Student: How does an antibody grip a helical surface where arginines stand among hydrophobic side chains? That is the problem posed by this site on an Ig-like domain-containing protein from Streptomyces.

The target is: MHDPASPSSSSEPADGVSPQAPADVVEEVMAWYSRAILAERRAPHSDPERLEHLLARRQECVRDRARLEEADAEETARITASYAARLKELEATGP

The starting antibody Fv is: VH: EVQLVQSGAEVKKPGSSVKVSCKASGGTFSKYIISWVRQAPGQGLEWMGGIIIILDIANYAQKFQGRVTITADESTSTAYMELSSLRSEDTAVYYCARGDPGAVSPGDYYDSWGQGTLVTVSS VL: NFMLTQPHSVSESPGKTVTISCTRSSGSIEYNEVYWYQQRPGSAPTTVIYRDNKRPSGVPDRFSGSIDSSSNSASLTISGLKTEDEADYYCQSGDLSTDTAVFGGGTKLTVL

Predicted structure:
């Protein structure tokens, strides 16, 4: 399942009435990598190894978002928890 | 140098489907991102969807979700766009376009365009 | 989902300068690159600006692009207008979090 709306803000907590959709957290991580790729491409001396790494991580996000369309509840919970933890790490370190 | 050659014009009846092909030459097809963009007579460009070929994953504009299917065949270096449940307002020129080698998303820059395929939907 | 809004038409005399705007309705324009395409009647579009402000080989340096983050907009500027610049111009951007793209509505440039 994918949401047509923009991803939830990374600073907003999930509430007990409307939990954040699993695809939203994956898309927030994907957005982080996309911004990092853009920043690296804009740098005066871009690092090809870093770009390749960032692209690979972004491709993982694309695959995992697609997996959520057919995942059972247990797999959905695992992917969501993994991406929520990764988002916290990425936001703490910055691009 | 990449060249994109599309299939010929088609005339279709309402309610039917059309499948337009886009054959690429040059470069490494599996690394391409191919988007489909249409243009109704006298109107602007409208993005329909695109496929990241190496991942075999397509994304679609919300307007076309459920009616459009975008696929690729690596063995023939050909991308396809199929639009179902055709209506008269689907009459348009349909373009395929390829992102440059550094593209990461169908939302990235298109550096090559096919010649366009006119699809006419009339009763 | 977001929209890109362009003026419907602009006109200017040969030798002068025109600027075509492209305003993004939601999401930040600085987190998504903007591209500009020229289309003459009966022809496929061709790229005149990519990655906000870069020119493909063969595009004259009188074509330039810019981003204004405060107004969430991009601009295509064409200086030294020539009659051959008369065409439709489209901006395009995307949402890299969802792998989708959007075109602006297009601007008809008339060179009088």
């Amino acid at each position: 399942m994918h949401d047509p709306a923009s991803p939830s803000s990374s600073s907003e907590p999930a509430d007990g009435v409307s939990p954040q959709a699993p695809a939203d957290v994956v898309e927030e991580v994907m957005a982080w990598y996309s911004r990092a790729i853009l920043a690296e491409r804009r740098a005066p001396h871009s690092d090809p190894e870093r770009l390749e790494h960032l692209l690979a991580r972004r491709q993982e996000c694309v695959r995992d978002r697609a997996r959520l369309e057919e995942a059972d509840a247990e797999e959905t919970a695992r992917i969501t928890a993994s991406y929520a933890a990764r988002l916290k790490e990425l936001e703490a370190t910055g691009p | 140098e990449v060249q994109l050659v599309q299939s010929g014009a088609e005339v279709k009846k309402p309610g039917s489907s059309v499948k337009v092909s886009c054959k690429a030459s040059g470069g490494t097809f599996s690394k391409y991102i191919i988007s489909w963009v249409r243009q109704a007579p006298g109107q602007g460009l409208e993005w329909m969807g695109g496929i990241i070929i190496i991942l075999d994953i397509a994304n679609y504009a919300q307007k076309f979700q459920g009616r459009v299917t975008i696929t690729a065949d690596e063995s023939t270096s050909t991308a396809y766009m199929e639009l179902s449940s055709l209506r008269s307002e689907d009459t348009a020129v349909y373009y395929c376009a390829r992102g440059d080698p550094g593209a990461v998303s169908p939302g990235d820059y298109y550096d090559s365009w096919g010649q366009g395929t006119l699809v006419t939907v009339s009763s | 989902n977001f929209m890109l809004t362009q003026p419907h038409s602009v006109s200017e005399s040969p030798g002068k300068t025109v600027t075509i705007s492209c305003t993004r309705s939601s999401g930040s324009i600085e987190y998504n690159e903007v591209y500009w395409y020229q289309q003459r009647p009966g022809s496929a579009p061709t790229t005149v600006i990519y990655r906000d402000n870069k020119r493909p080989s063969g595009v004259p340096d009188r074509f330039s692009g810019s981003i204004d983050s405060s107004s969430n907009s991009a601009s295509l500027t064409i200086s030294g207008l020539k009659t051959e610049d008369e065409a439709d111009y489209y901006c395009q951007s995307g949402d890299l979090s969802t792998d989708t793209a959007v075109f602006g509505g297009g601007t008809k440039l008339t060179v009088l």

Tutor: The binder must accommodate both charged groups and nonpolar surface. All structures and effects here come from computation, not experiment. Numbering runs sequentially along each chain, and binder residues are marked heavy or light.

Student: Light L96 rests on target S34, with backbone hydrogen bonds to S34 and R58, while light D99 forms salt bridges with target R58 and R65. Should I prioritize light L96F with D99F?

Tutor: No, predicted binding falls, and no reliable pose emerges. Losing the salt bridges may be costly, but this variant alone cannot separate the changes.

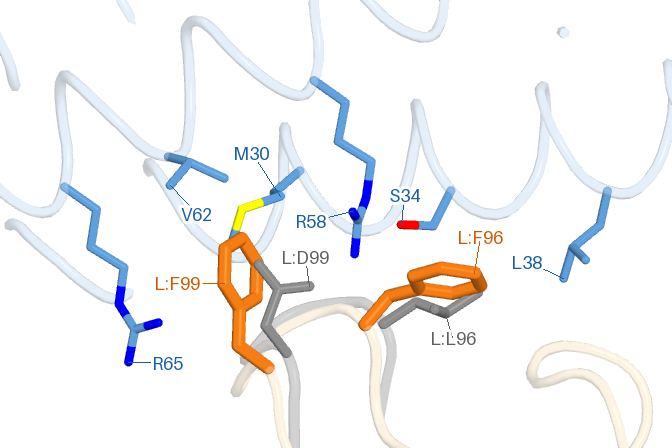
Light L96F and D99F near target S34, L38, R58 and R65, with old side chains gray, new ones orange and target residues blue. In every panel, a dashed line is a polar contact in that particular model; only those that persist from model to model count as bonds in the text.

Student: Heavy I54 grazes target Q59, and heavy I57 packs against target V62 and A66. Does heavy I54V with I57T improve binding?

Tutor: No, modelled binding is worse. The pose is uncertain, but smaller or more polar side chains probably cover this nonpolar patch less well.

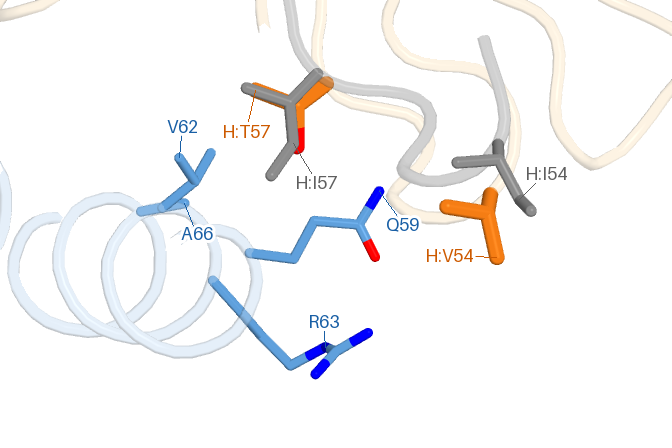
Heavy I54V and I57T near target Q59, V62, R63 and A66.

Student: Heavy L55 lies against target Q59, V62 and R63. Can heavy L55H be regarded as beneficial?

Tutor: No, it is predicted to be detrimental. There is no dependable structure, though polar histidine may suit the valine and neighboring side-chain carbons less well than leucine.

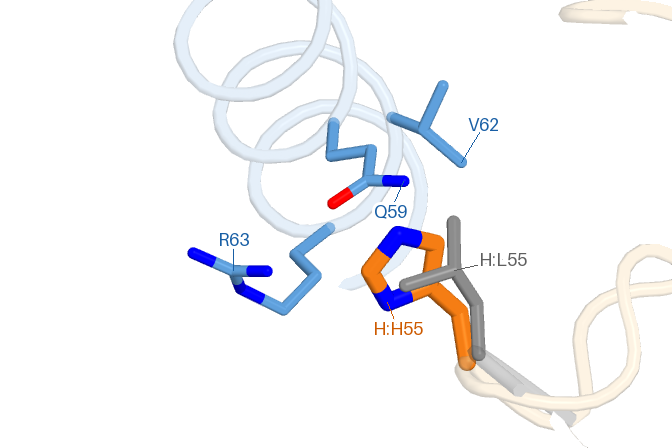
Heavy L55H near target Q59, V62 and R63.

Student: Should I prioritize heavy L55Y, at that same spot, together with light T98N, where threonine skims target E27, M30 and R65?

Tutor: No, expected binding falls, and the new contacts are unresolved. A ring may fit poorly at heavy 55, although the light change could contribute.

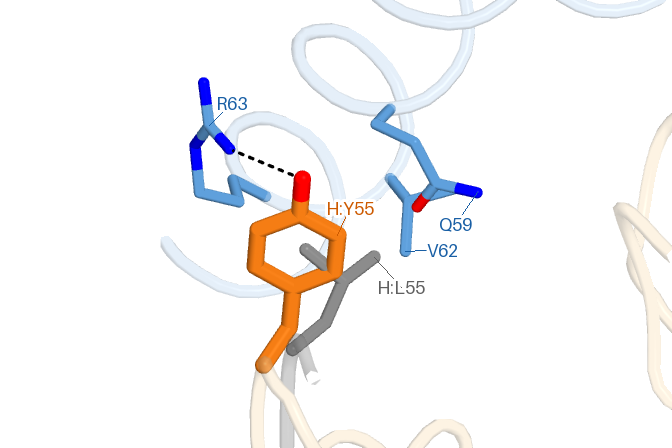
Heavy L55Y near target Q59, V62 and R63.

Student: Does light T98S, trimming that same threonine, improve binding?

Tutor: No, it is roughly neutral in the prediction, so the starting design stays. Serine still brushes target M30 and R65, suggesting that the missing methyl group does little.

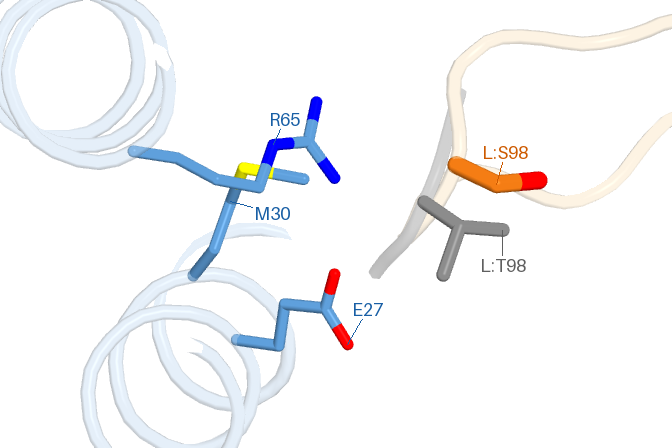
Light T98S near target E27, M30 and R65.

Student: Light E33 packs against target L38 and forms a salt bridge with R41. Is light E33Y beneficial when paired with light L96F, beside target S34 and R58?

Tutor: No, the pair is computed to be detrimental. No trustworthy pose results, but removing a charge partner of target R41 is a plausible cost.

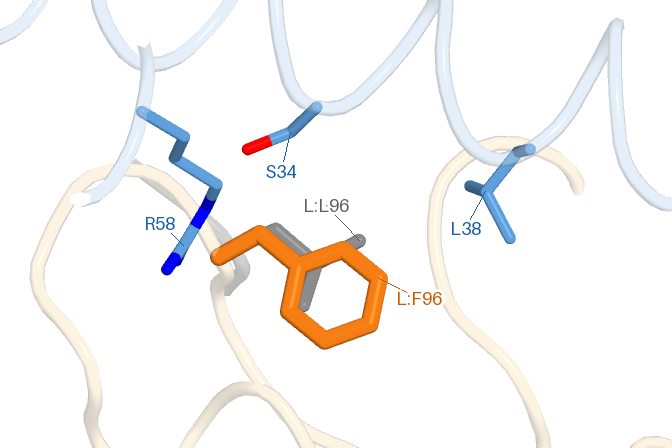
Light L96F near target S34, L38 and R58.

Student: Should I prioritize light L96F alone, replacing the leucine that meets target S34 and R58?

Tutor: Yes, predicted binding rises, making this the best design so far. Phenylalanine loses the backbone bond to target S34, keeps the one to R58, and lies against S34 and L38. That wider reach may help in this setting. The result also points to light D99F and E33Y as the liabilities in the earlier pairs.

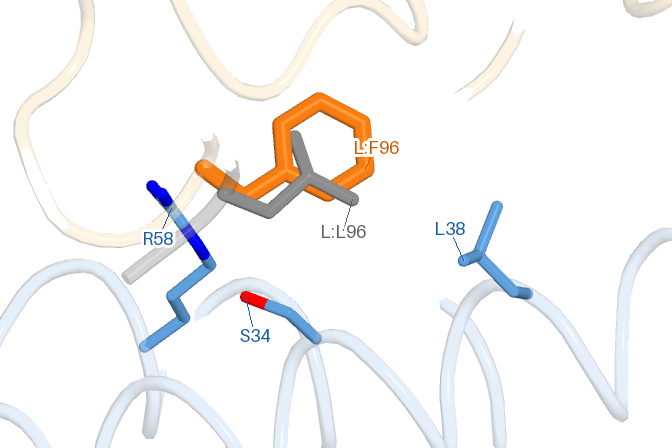
Light L96F alone, near target S34, L38 and R58.

Student: With light F96 carried forward, light N32 only grazes target L38. Does light N32D improve binding?

Tutor: No, it makes modelled binding worse. Aspartate grazes the same residue, but light F96 loses its packing against target L38, so the harm may be indirect.

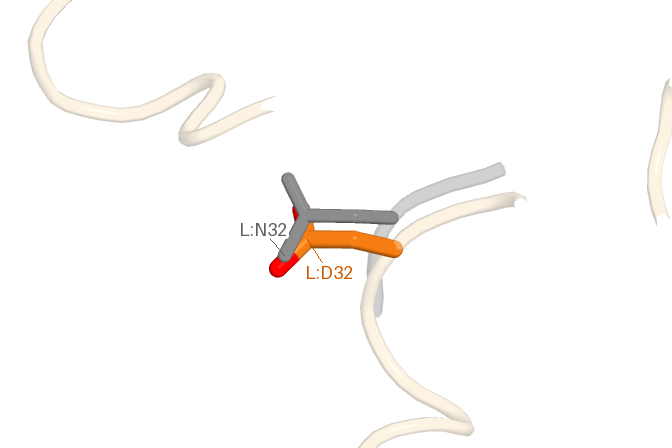
Light N32D, with no target residue close enough to be drawn.

Student: Heavy I57 rests on target V62, and heavy A103 lightly touches target R41 and L55. Can heavy I57E with A103D be considered beneficial?

Tutor: No, it is predicted to be strongly detrimental, and it yields no credible pose. Even among arginines, carboxylates placed beside nonpolar residues may shed water without gaining a partner. Either change could be responsible.

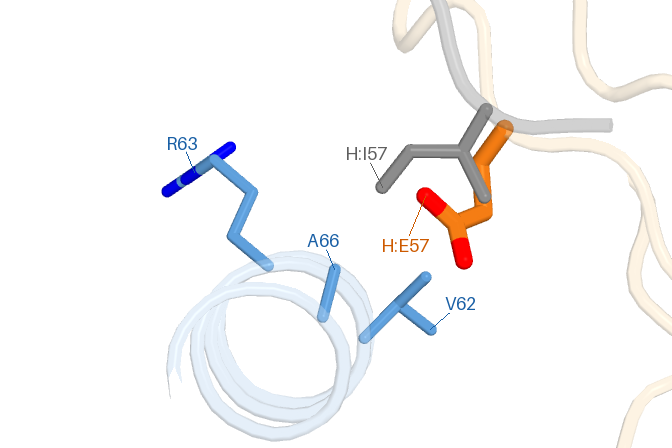
Heavy I57E near target V62, R63 and A66.

Student: Light Y31 leans on target R35. Should I prioritize light Y31R?

Tutor: No, expected binding falls. The new arginine sits close to target R35, and the positive charges probably repel.

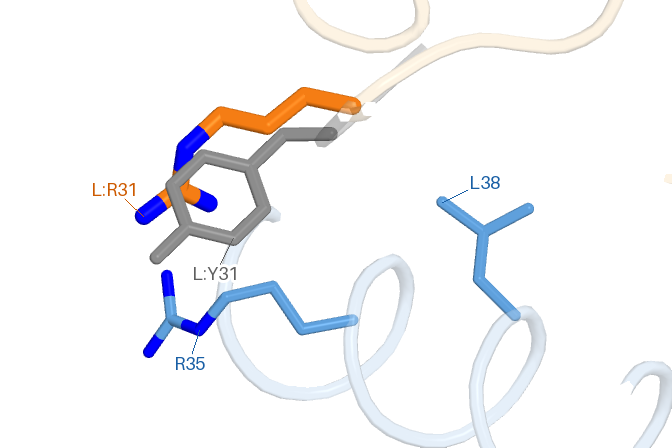
Light Y31R near target R35 and L38.

Student: Does light E33A, removing the glutamate that meets target L38 and R41, improve binding?

Tutor: No, predicted binding is far worse, with no reliable pose. Glutamate probably serves twice, offering its carbons to the leucine and its charge to the arginine. Neither alanine nor tyrosine can do both.

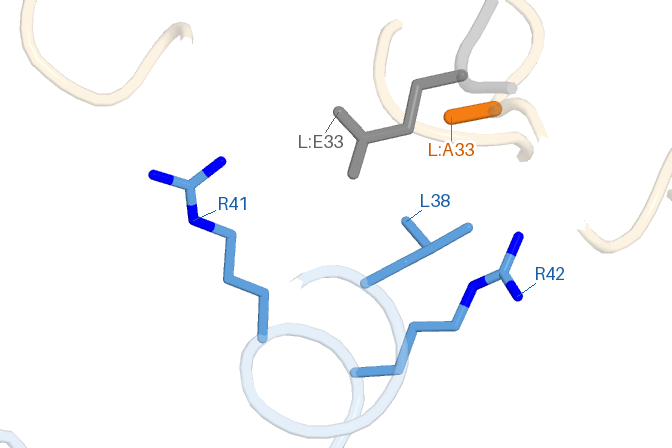
Light E33A near target L38, R41 and R42.

Student: Heavy V104 packs against target I37 and L55, with a backbone hydrogen bond to R58. Is heavy V104A beneficial alongside light N32D, at the edge of target L38?

Tutor: Yes, the pair is computed to be beneficial, and both enter the best design so far. Heavy A104 keeps the backbone bond but gives up the packing, and light D32 brushes target R42. Light F96 loses its packing on target L38, and light S97 its backbone bond to target R65. Since light N32D alone is unfavorable, the alanine appears responsible, though the contacts do not explain why.

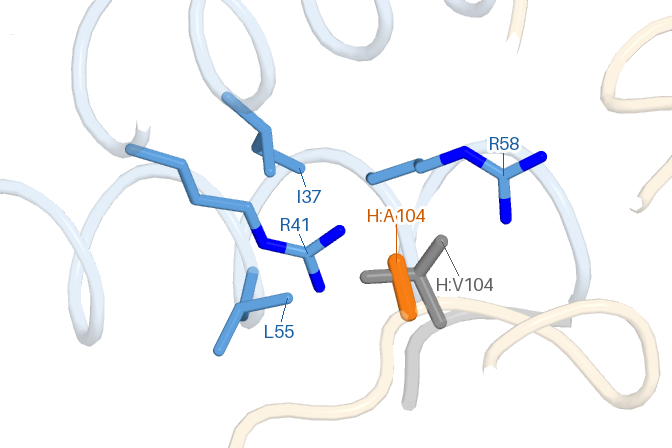
Heavy V104A near target I37, R41, L55 and R58.

Student: Heavy G102 makes a backbone hydrogen bond to target R41. Should I prioritize heavy G102T?

Tutor: There is no particular reason to, as predicted binding is about unchanged, so glycine stays. Threonine keeps the bond, presumably because it needs no specific side chain.

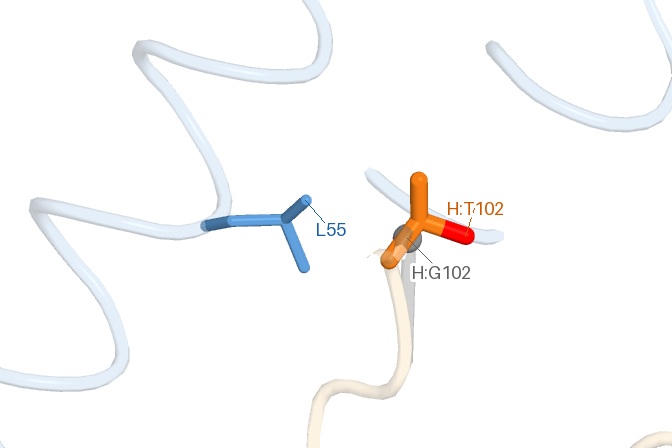
Heavy G102T near target L55.

Student: Light Y31 now just skims target L38, while light R51 presses against the like-charged target R41. Does light Y31N with R51Y improve binding?

Tutor: Yes, modelled binding improves, and this becomes the best design so far. Light N31 still skims target L38, while light Y51 packs against target R41 and hydrogen bonds to it. Light F96 also gains packing against target L38 and R58. Relief of repulsion is a likely contributor, but neither change is tested alone.

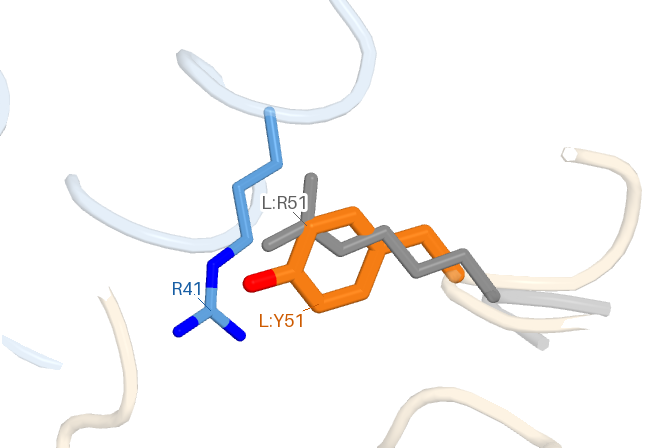
Light R51Y near target R41.

Student: Light F96 now lies against target S34, L38 and R58. Can going back, with light F96L, be regarded as beneficial?

Tutor: No, it is predicted to be inconsequential, and phenylalanine stays. Leucine packs only against target S34 but keeps the backbone bond to R58. The ring's earlier advantage seems to depend on its surroundings, so extra contacts need not mean a better design.

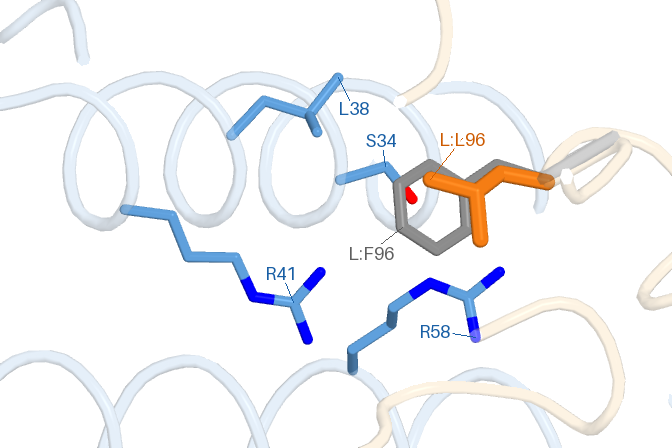
Light F96L near target S34, L38, R41 and R58.

Student: Light Y51 rests on and hydrogen bonds to target R41, and light D99 pairs with target R58 and R65. Should I prioritize light Y51R with D99F?

Tutor: No, expected binding falls sharply. Light R51 packs against target R41 and bonds to its backbone, but brings like charges together again. Light F99 trades its salt bridges for packing against target M30 and V62. Heavy G102 and A104 lose their backbone bonds, and heavy D108 loses a salt bridge to target R41. Poorer charge matching probably unsettles the interface, with each change's share unknown.

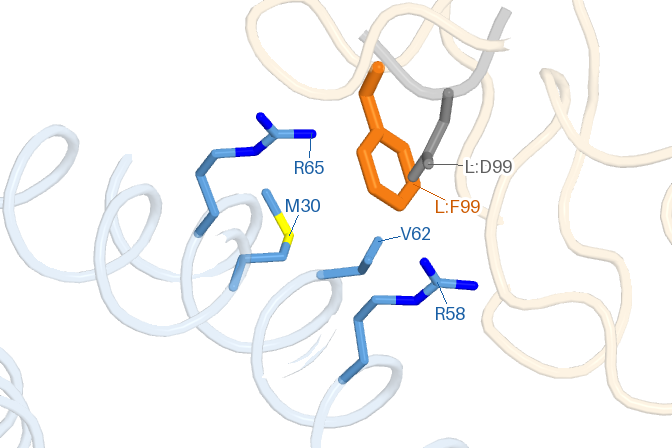
Light D99F near target M30, R58, V62 and R65.

Student: Which design is best overall?

Tutor: The one carrying heavy V104A and light Y31N, N32D, R51Y and L96F. Its predicted binding is far better than the start's, with moderate confidence in the modelled interface.

Its sequence is: VH: EVQLVQSGAEVKKPGSSVKVSCKASGGTFSKYIISWVRQAPGQGLEWMGGIIIILDIANYAQKFQGRVTITADESTSTAYMELSSLRSEDTAVYYCARGDPGAASPGDYYDSWGQGTLVTVSS VL: NFMLTQPHSVSESPGKTVTISCTRSSGSIENDEVYWYQQRPGSAPTTVIYYDNKRPSGVPDRFSGSIDSSSNSASLTISGLKTEDEADYYCQSGDFSTDTAVFGGGTKLTVL

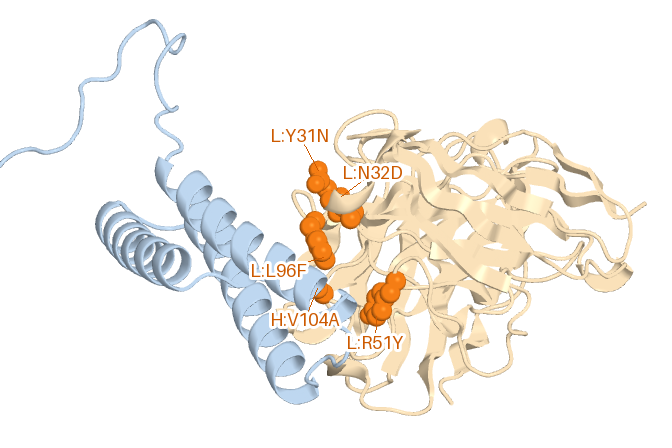
The whole final complex, with the target pale blue, the binder pale orange and side chains that differ from the start as orange spheres.

Student: What does this target want from a binder?

Tutor: The predictions favor well-placed acids facing its arginines: light E33 and heavy D108 at target R41, light D99 at target R58 and R65, and light D52 at target R42. Of these, only light E33 and D99 are tested by substitution. Backbone bonds from heavy G102, heavy A104 and light E30 add to that network.

They also favor aliphatic side chains at heavy 55 and 57 around target V62, a small one at heavy 104, and probably a neutral hydrogen-bonding ring at light 51. Light 96 takes phenylalanine or, in the final setting, leucine. They argue against putting arginine beside target R35 or R41, removing the paired acids, or bringing polar and charged groups onto the nonpolar patch.